# Mutating a nanobody against a dinitrogenase iron-molybdenum cofactor biosynthesis protein

The starting design was a 116-residue nanobody (VHH) that set all three CDRs against a mostly helical face of a bacterial dinitrogenase iron-molybdenum cofactor biosynthesis protein. Every structure here was a computer model, and every binding outcome a prediction drawn from such models, with nothing measured.

Target sequence: MKVIVTSEGKNLDSKVDQRFGRAKYFMLVDTDTMEYQVIDNEAVSQGGGAGVKAAQITIDSGAKVLLTGNVGPNAYEVLKSGGMDIIVGVNGTIREAIQKFKSGELKSEGGPNVASHHGLQ

Starting nanobody: QVQLVESGGGLVRTGGSLRLSCAASGSTEGVIFMKWYRQAPGLQREWIATIFRNRSPSYASSVEGRFTGSRENEETVYLYLNNLEPEDTAVYYCEVFNVFELKHYWGQGTQVTVSS

Computed backbone of the complex, before any changes:
């Protein structure tokens, strides 16, 4: 499975970055092999809209699950609309976060991807 | 503001095929994925496909292997409906989420009717 994690550094012993939109890196990790790709967060240099831009980058990575510290409401809406399962409040190193995910210790906040279209009547 | 126009619906026999299209216009720079839904009579609206810019489409299990989504350009997507069955009879809707406006936009739908 491909999982994306916000990271302060470029390896699995780096700390989870607690801020989604302003995270320095995204780490796209294959949880079966532990192989990973580091993605620079180009949104970090933006004055506004960083959360939305970071969400676009995250969705385009092909990951189905995001592990991070905190996500603002605008970024959350974009991520949910793009079909992302979102796990917040994640601490420790990238390696530790992936281990907790694989063990089922972490739960997504997600429900159906059709949230804000309720009453499309 | 985004306007969506679906087209390509019609009456077909069981086993037939159709191509639906959805064209977006207006302020489309915030539209990075487009979705297909359908609503059969008496049922709730059902998500069936998401067409992304930079990755393979996603499909609901109910249409997997029979329906194929594609993007013609930044503003137009298709949904190819193959091996149609009477249970596929529904109004098919296109939906977008504009990420800059944080608003959902829907088309008026196109009717697909599959006869026995």
């Amino acid at each position: 499975m491909k999982v994306i994690v916000t990271s302060e550094g470029k390896n699995l012993d780096s700390k989870v970055d607690q801020r989604f939109g302003r995270a320095k890196y995204f780490m796209l990790v294959d949880t079966d092999t532990m192989e990973y790709q580091v993605i620079d967060n180009e949104a970090v240099s933006q004055g506004g809209g960083a959360g939305v831009k970071a969400a676009q980058i995250t969705i385009d990575s092909g990951a189905k699950v995001l592990l991070t510290g905190n996500v603002g409401p605008n970024a959350y809406e974009v991520l949910k609309s793009g079909g992302m399962d979102i796990i917040v409040g994640v601490n420790g190193t990238i390696r530790e976060a992936i281990q907790k995910f694989k063990s089922g210790e972490l739960k997504s906040e997600g429900g159906p991807n059709v949230a804000s279209h309720h009453g499309l009547q | 503001q985004v306007q969506l126009v679906e087209s390509g619906g019609g009456l077909v026999r069981t086993g037939g095929s159709l191509r639906l299209s959805c064209a977006a216009s207006g302020s489309t720079e915030g539209v990075i994925f487009m979705k297909w839904y359908r609503q059969a009579p008496g049922l709730q609206r059902e998500w069936i496909a998401t067409i992304f810019r930079n990755r393979s489409p996603s499909y609901a299990s109910s249409v997997e292997g029979r329906f194929t989504g594609s993007r013609e350009n930044e503003e137009t997507v298709y949904l190819y409906l193959n091996n149609l069955e009477p249970e596929d009879t529904a109004v098919y809707y296109c939906e977008v989420f504009n990420v800059f406006e944080l608003k959902h936009y829907w088309g008026q739908g196109t009717q697909v009717t599959v006869s026995s």

Numbering runs sequentially along each chain, not by an antibody scheme. In CDR1, I32 rested on target Q56, F33 covered target S81 and G82, and K35 hydrogen-bonded to the S81 backbone. In CDR2, F52 lay against target I59 and N54 hydrogen-bonded to target D60. Their neighbor R55 bonded to the I59 backbone and lay over target G62, close to the like charge of target K64.

From CDR3, F97 spanned target E77, V78 and S81, V99 met target V52 and V78, and F100 also touched V52. The loop's L102 sat on target N74, and H104 hydrogen-bonded to E77. Framework R45 reached target L120. Each design was built on, and compared with, the best one so far, called the parent.

## I32L/F52L/V99I

The I32L/F52L/V99I design ranked worse than the starting nanobody. It could not be placed reliably on the target, so there were no new contacts to read. All three mutations kept hydrophobic character but altered the shapes presented to target Q56, I59, V52 and V78, suggesting that hydrophobicity alone was not enough.

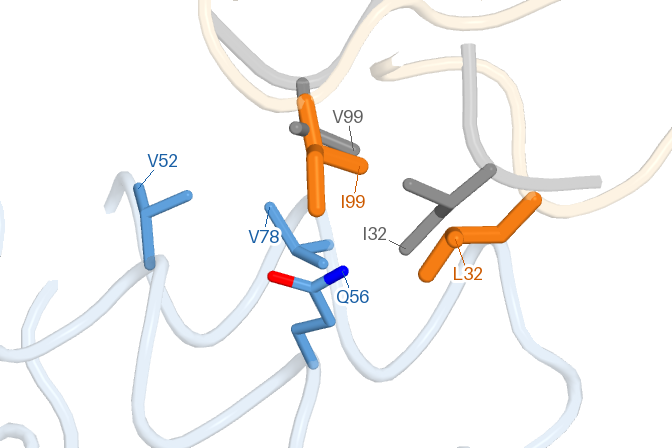
Binder mutations V99I and I32L beside target V52, Q56 and V78, with old side chains in gray, new ones in orange and target residues in blue. Dashes in these pictures mark polar contacts in a single prediction; the text counts only contacts that most of the models share.

## N54D/H104R

With N54D/H104R, predicted affinity decreased sharply, and the binding mode became uncertain. Both original residues had hydrogen-bonded to target carboxylates. Aspartate at binder position 54 would face the like charge of target D60, a plausible liability. Arginine might in principle suit target E77, but its effect could not be separated.

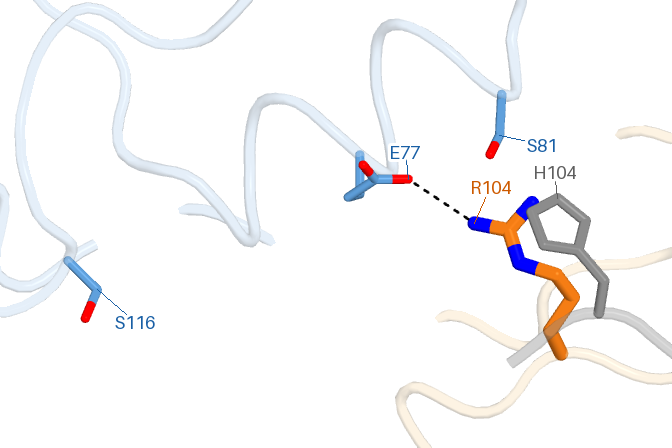
Binder mutation H104R with target E77, S81 and S116.

## F97L

On its own, F97L was predicted to be advantageous, and this design became the parent. The leucine in CDR3 kept contact with target E77 and V78 but no longer reached S81, while binder R55 lost its bond to the target I59 backbone. Those losses did not explain the gain, though a smaller aliphatic side chain may have fitted the helix more easily than the ring.

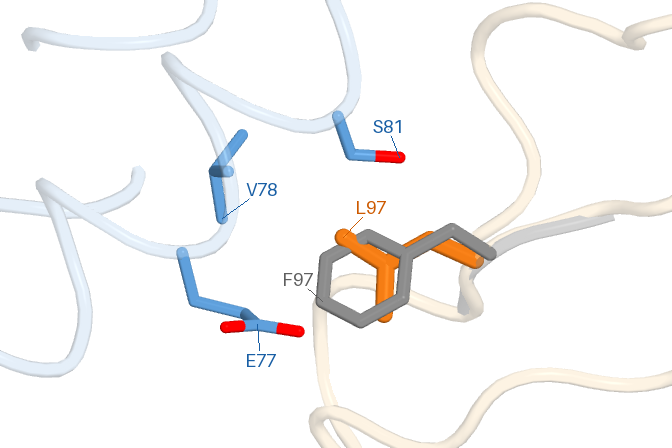
Binder mutation F97L against target E77, V78 and S81.

## F52L/R55Y/L102F

The combination F52L/R55Y/L102F ranked far worse and yielded no dependable model of the complex. In the parent, binder F52 touched target I59 and G82, R55 now bonded to the target A63 backbone, and L102 met target N74. Tyrosine would remove the repulsion from target K64, but also the guanidinium group, a good partner for backbone carbonyls.

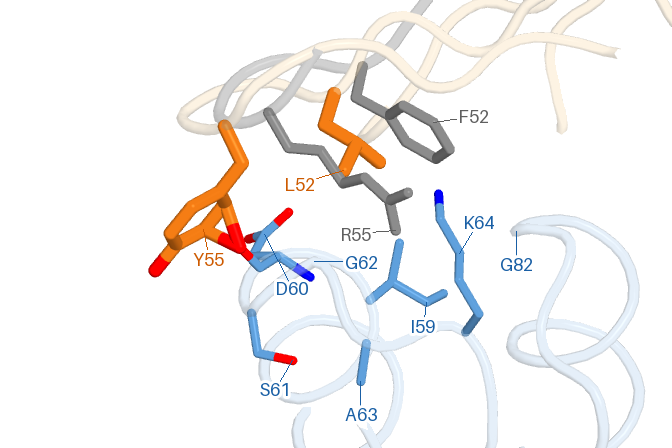
Binder mutations R55Y and F52L near target I59, G62, A63, K64 and G82.

## I32F/F52S/L102V

A large decrease in predicted affinity followed I32F/F52S/L102V, whose placement remained unresolved. The design put a bulky ring where isoleucine had met target Q56, took away the ring covering target I59 and G82, and shortened the side chain reaching target N74. Any of these could have spoiled the fit.

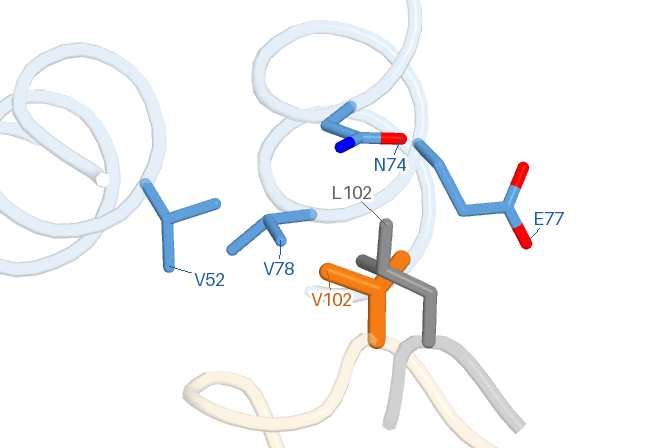
Binder mutation L102V among target V52, N74, E77 and V78.

## R55Y/V99W/H104T

R55Y/V99W/H104T was predicted to be severely damaging, and no trustworthy arrangement emerged. Besides replacing the arginine that bonded to target A63, it put tryptophan where a small valine had met target V52 and V78. Crowding there seemed plausible, and threonine may have been too short to preserve the histidine's bond to target E77.

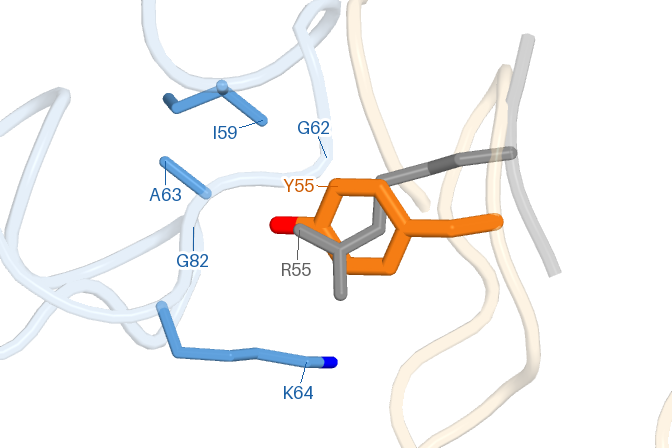
Binder mutation R55Y near target I59, G62, A63, K64 and G82.

## N54R/V99T

Predicted affinity increased with N54R/V99T, and both mutations were carried forward. In the parent, binder N54 had only leaned on target D60. Arginine kept that contact and added a salt bridge, and neighboring binder R53 also paired with D60.

In CDR3, threonine gave up the valine's contact with target V52, stayed on V78 and hydrogen-bonded to Q56. Being similar to valine in shape but carrying a hydroxyl, it appeared well suited to a spot between nonpolar and polar neighbors. Either mutation, or both, could have supplied the gain.

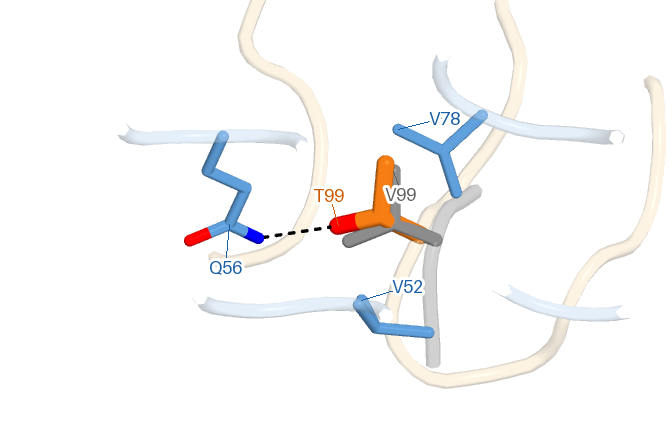
Binder mutation V99T with target V52, Q56 and V78.

## K35R/F52I/R53Q

The K35R/F52I/R53Q design ranked well below the parent and lacked a credible docking position. It changed the donor to the target S81 backbone, replaced the ring over target I59 and G82, and removed a charge paired with target D60. With all of these disturbed together, no single cause stood out.

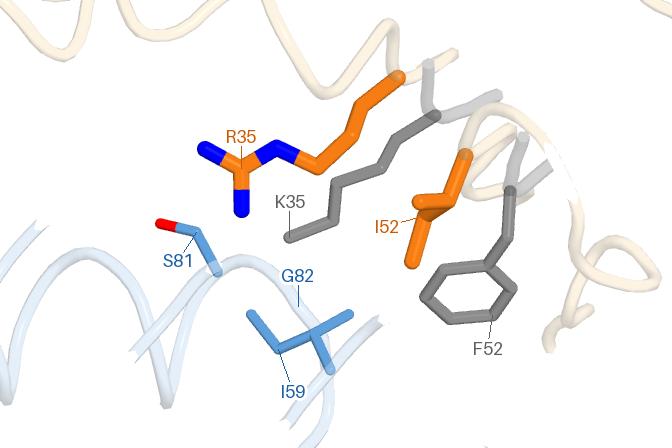
Binder mutations F52I and K35R beside target I59, S81 and G82.

## R54L/S58N

R54L/S58N was predicted to be tolerated, ranking about level with the parent, which was retained. Leucine still lay against target D60 but could form no salt bridge, while binder position 58 only grazed target K64 as either serine or asparagine. The salt bridge from position 54 therefore looked dispensable, perhaps because binder R53 remained available to D60.

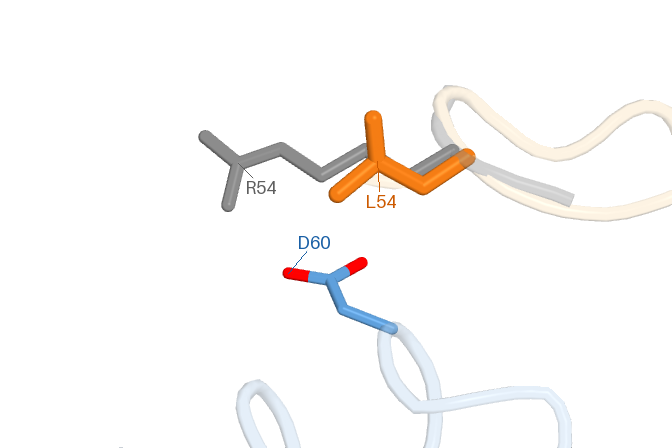
Binder mutation R54L next to target D60.

## K35L/L102Y

For K35L/L102Y, predicted affinity decreased steeply, and the model gave no firm placement. Leucine could not supply the lysine's hydrogen bond to the target S81 backbone, and tyrosine would need more room beside target N74. Both were reasonable explanations, but neither was tested alone.

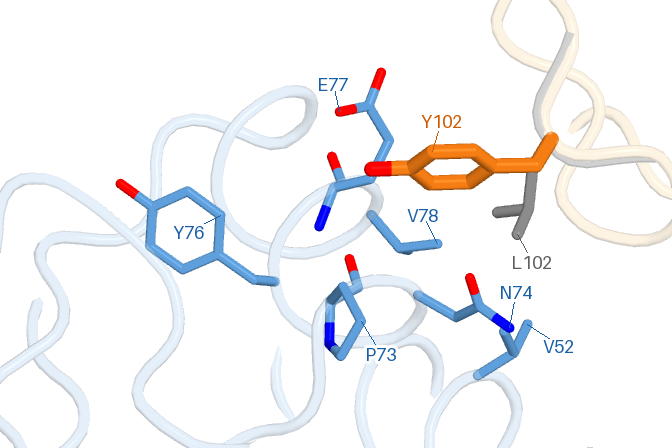
Binder mutation L102Y, with the variant laid onto the parent's pose, near target V52, P73, N74, Y76, E77 and V78.

## V31I/F100N/H104Y

V31I/F100N/H104Y ranked better and became the new parent. Binder position 31 had no consistent target contact before or after, and position 100, by now only brushing target Q56, did the same as asparagine. The clearest change was at binder position 104, where tyrosine kept the hydrogen bond to target E77 and also lay against that residue. This made it the likeliest contributor, although no design isolated it.

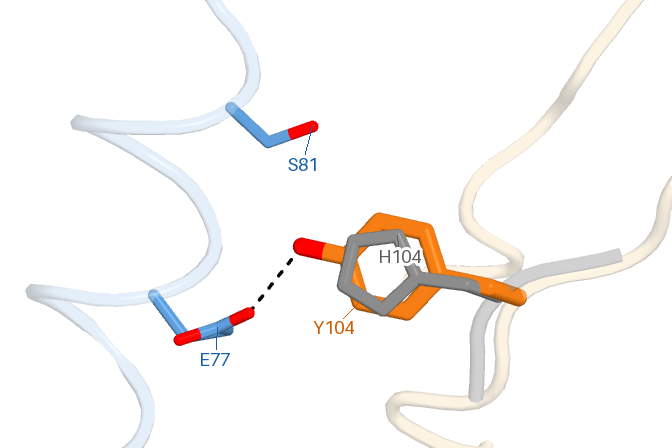
Binder mutation H104Y beside target E77 and S81.

## F33W/N100V

The pair F33W/N100V was predicted to be damaging. Tryptophan kept the phenylalanine's contacts with target I59, S81 and G82, reached V78 and hydrogen-bonded to S81, whereas valine lost the asparagine's marginal touch on target Q56.

Elsewhere, binder R55 gained contact with target D60 and a bond to the I59 backbone, but I32 left I59, and both R53 and R54 lost their salt bridges to D60. The larger ring may have shifted the nanobody, buying local contacts at the expense of others.

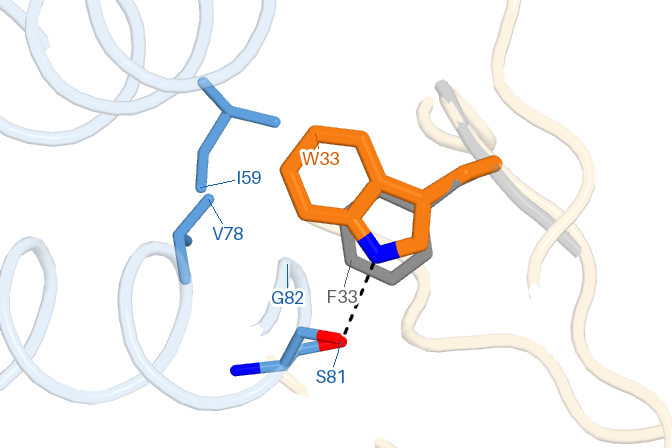
Binder mutation F33W, with the parent laid onto the new pose, against target I59, V78, S81 and G82.

## T28I

Predicted affinity was essentially unchanged by T28I, and the mutation was not kept. Neither threonine nor isoleucine at this CDR1 position made lasting contact with the target, consistent with a site outside the interface.

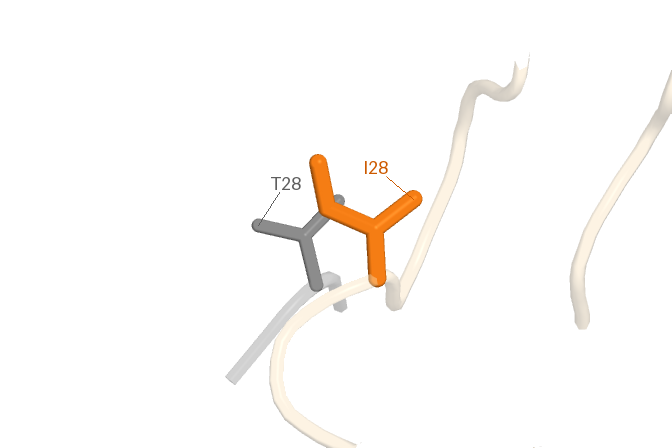
Binder mutation T28I, with no target residue close enough to be drawn.

## K35Q/F52Q/L97H

K35Q/F52Q/L97H ranked much worse, leaving the nanobody's position in doubt. Polar side chains replaced those covering target I59 and V78, and a shorter, neutral donor replaced the lysine at the target S81 backbone. Poorer cover for the nonpolar patch was a likely part of the cost.

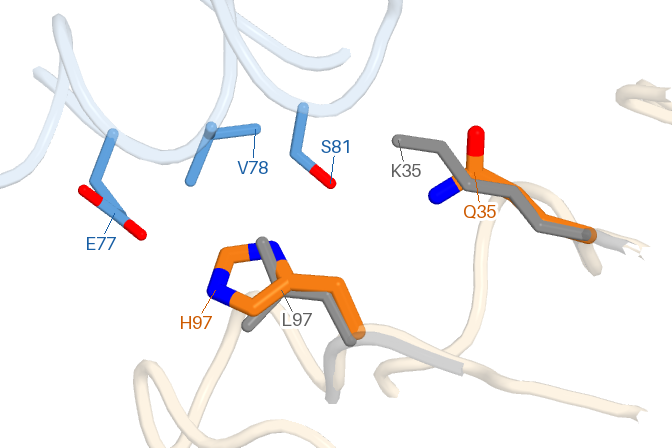
Binder mutations L97H and K35Q, with the variant laid onto the parent's pose, near target E77, V78 and S81.

## I32T

The single mutation I32T decreased predicted affinity. Isoleucine had touched both target Q56 and I59, whereas the smaller, more polar threonine kept only Q56. Binder K35 gained further contact and hydrogen bonding with target S81, evidently without compensating. This pointed to the value of a nonpolar side chain at position 32 that could reach I59.

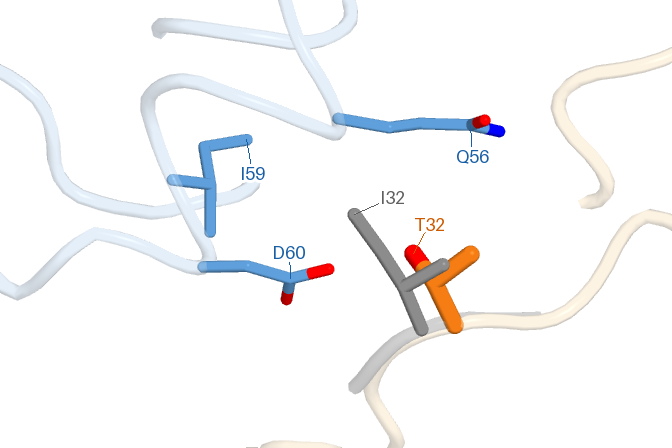
Binder mutation I32T beside target Q56, I59 and D60.

## I32T/K35S/N100Y

I32T/K35S/N100Y was predicted to be highly damaging, and no convincing complex was obtained. The drop exceeded that of I32T alone, implicating the added mutations. Serine was probably too short to reach the target S81 backbone, though a tyrosine near target Q56 could also have interfered.

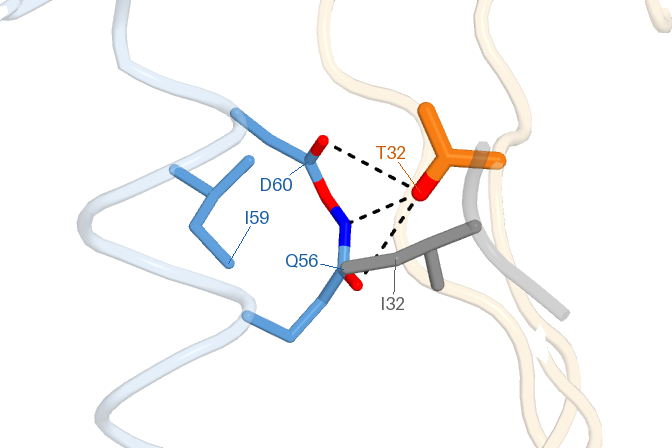
Binder mutation I32T in the triple mutant, with target Q56, I59 and D60.

## G30R/F52S

With G30R/F52S, the design ranked far worse. Where glycine had skimmed target Q56, arginine brought a positive charge close to target K53, and serine lost the phenylalanine's hold on target I59. Binder F33 also left I59, and R54 lost its salt bridge to target D60. New contacts from binder K35 to target S81, and from R55 to I59, apparently could not offset the repulsion and the missing aromatic cover.

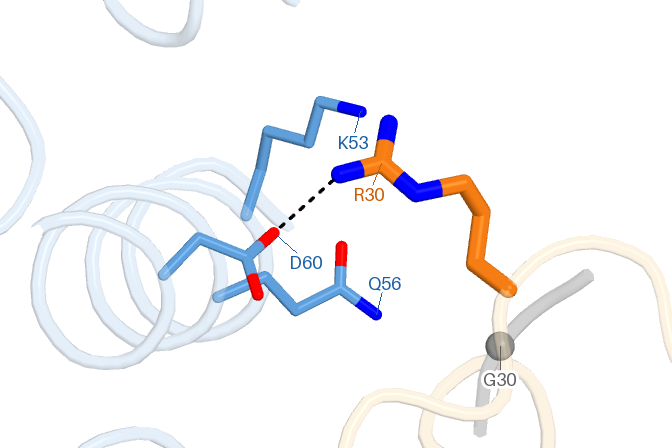
Binder mutation G30R, with the parent laid onto the new pose, near target K53, Q56 and D60.

## The resulting nanobody

The best design overall carried V31I/N54R/F97L/V99T/F100N/H104Y. It ranked far better than the starting nanobody, and its interface was modeled with confidence.

Final nanobody: QVQLVESGGGLVRTGGSLRLSCAASGSTEGIIFMKWYRQAPGLQREWIATIFRRRSPSYASSVEGRFTGSRENEETVYLYLNNLEPEDTAVYYCEVLNTNELKYYWGQGTQVTVSS

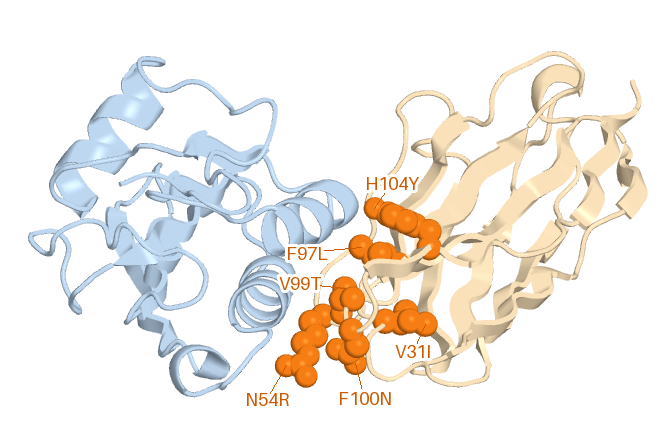
The whole final complex, with the target in pale blue, the binder in pale orange and side chains that differ from the start as orange spheres.

## What this target wants from a binder

The predictions favored nonpolar cover for target I59, supplied by binder I32, F33 and F52, with F33 extending over target S81 and G82. They also favored binder K35 at the S81 backbone. Every design that replaced F52 or K35 ranked worse, although neither was ever mutated alone. Over target V78, the preferred side chains were modest in size: leucine at binder position 97, which improved on phenylalanine, and threonine at 99, which also bonded to target Q56.

Around this center, the best models placed binder R53 and R54 at target D60, though leucine was tolerated at 54. Binder R55 bonded to the target A63 backbone, L102 rested on target N74, and Y104 offered both a ring and a hydrogen bond to target E77. Positions 28 and 58 of the binder seemed to matter little.

The clearest thing to avoid was shrinking binder position 32 to threonine. With less certainty, since the mutations came in groups, the predictions also argued against like charges facing target D60 or K53, larger rings at binder positions 32, 33, 99 and 102, tyrosine at 55, and polar replacements at 52 or 97.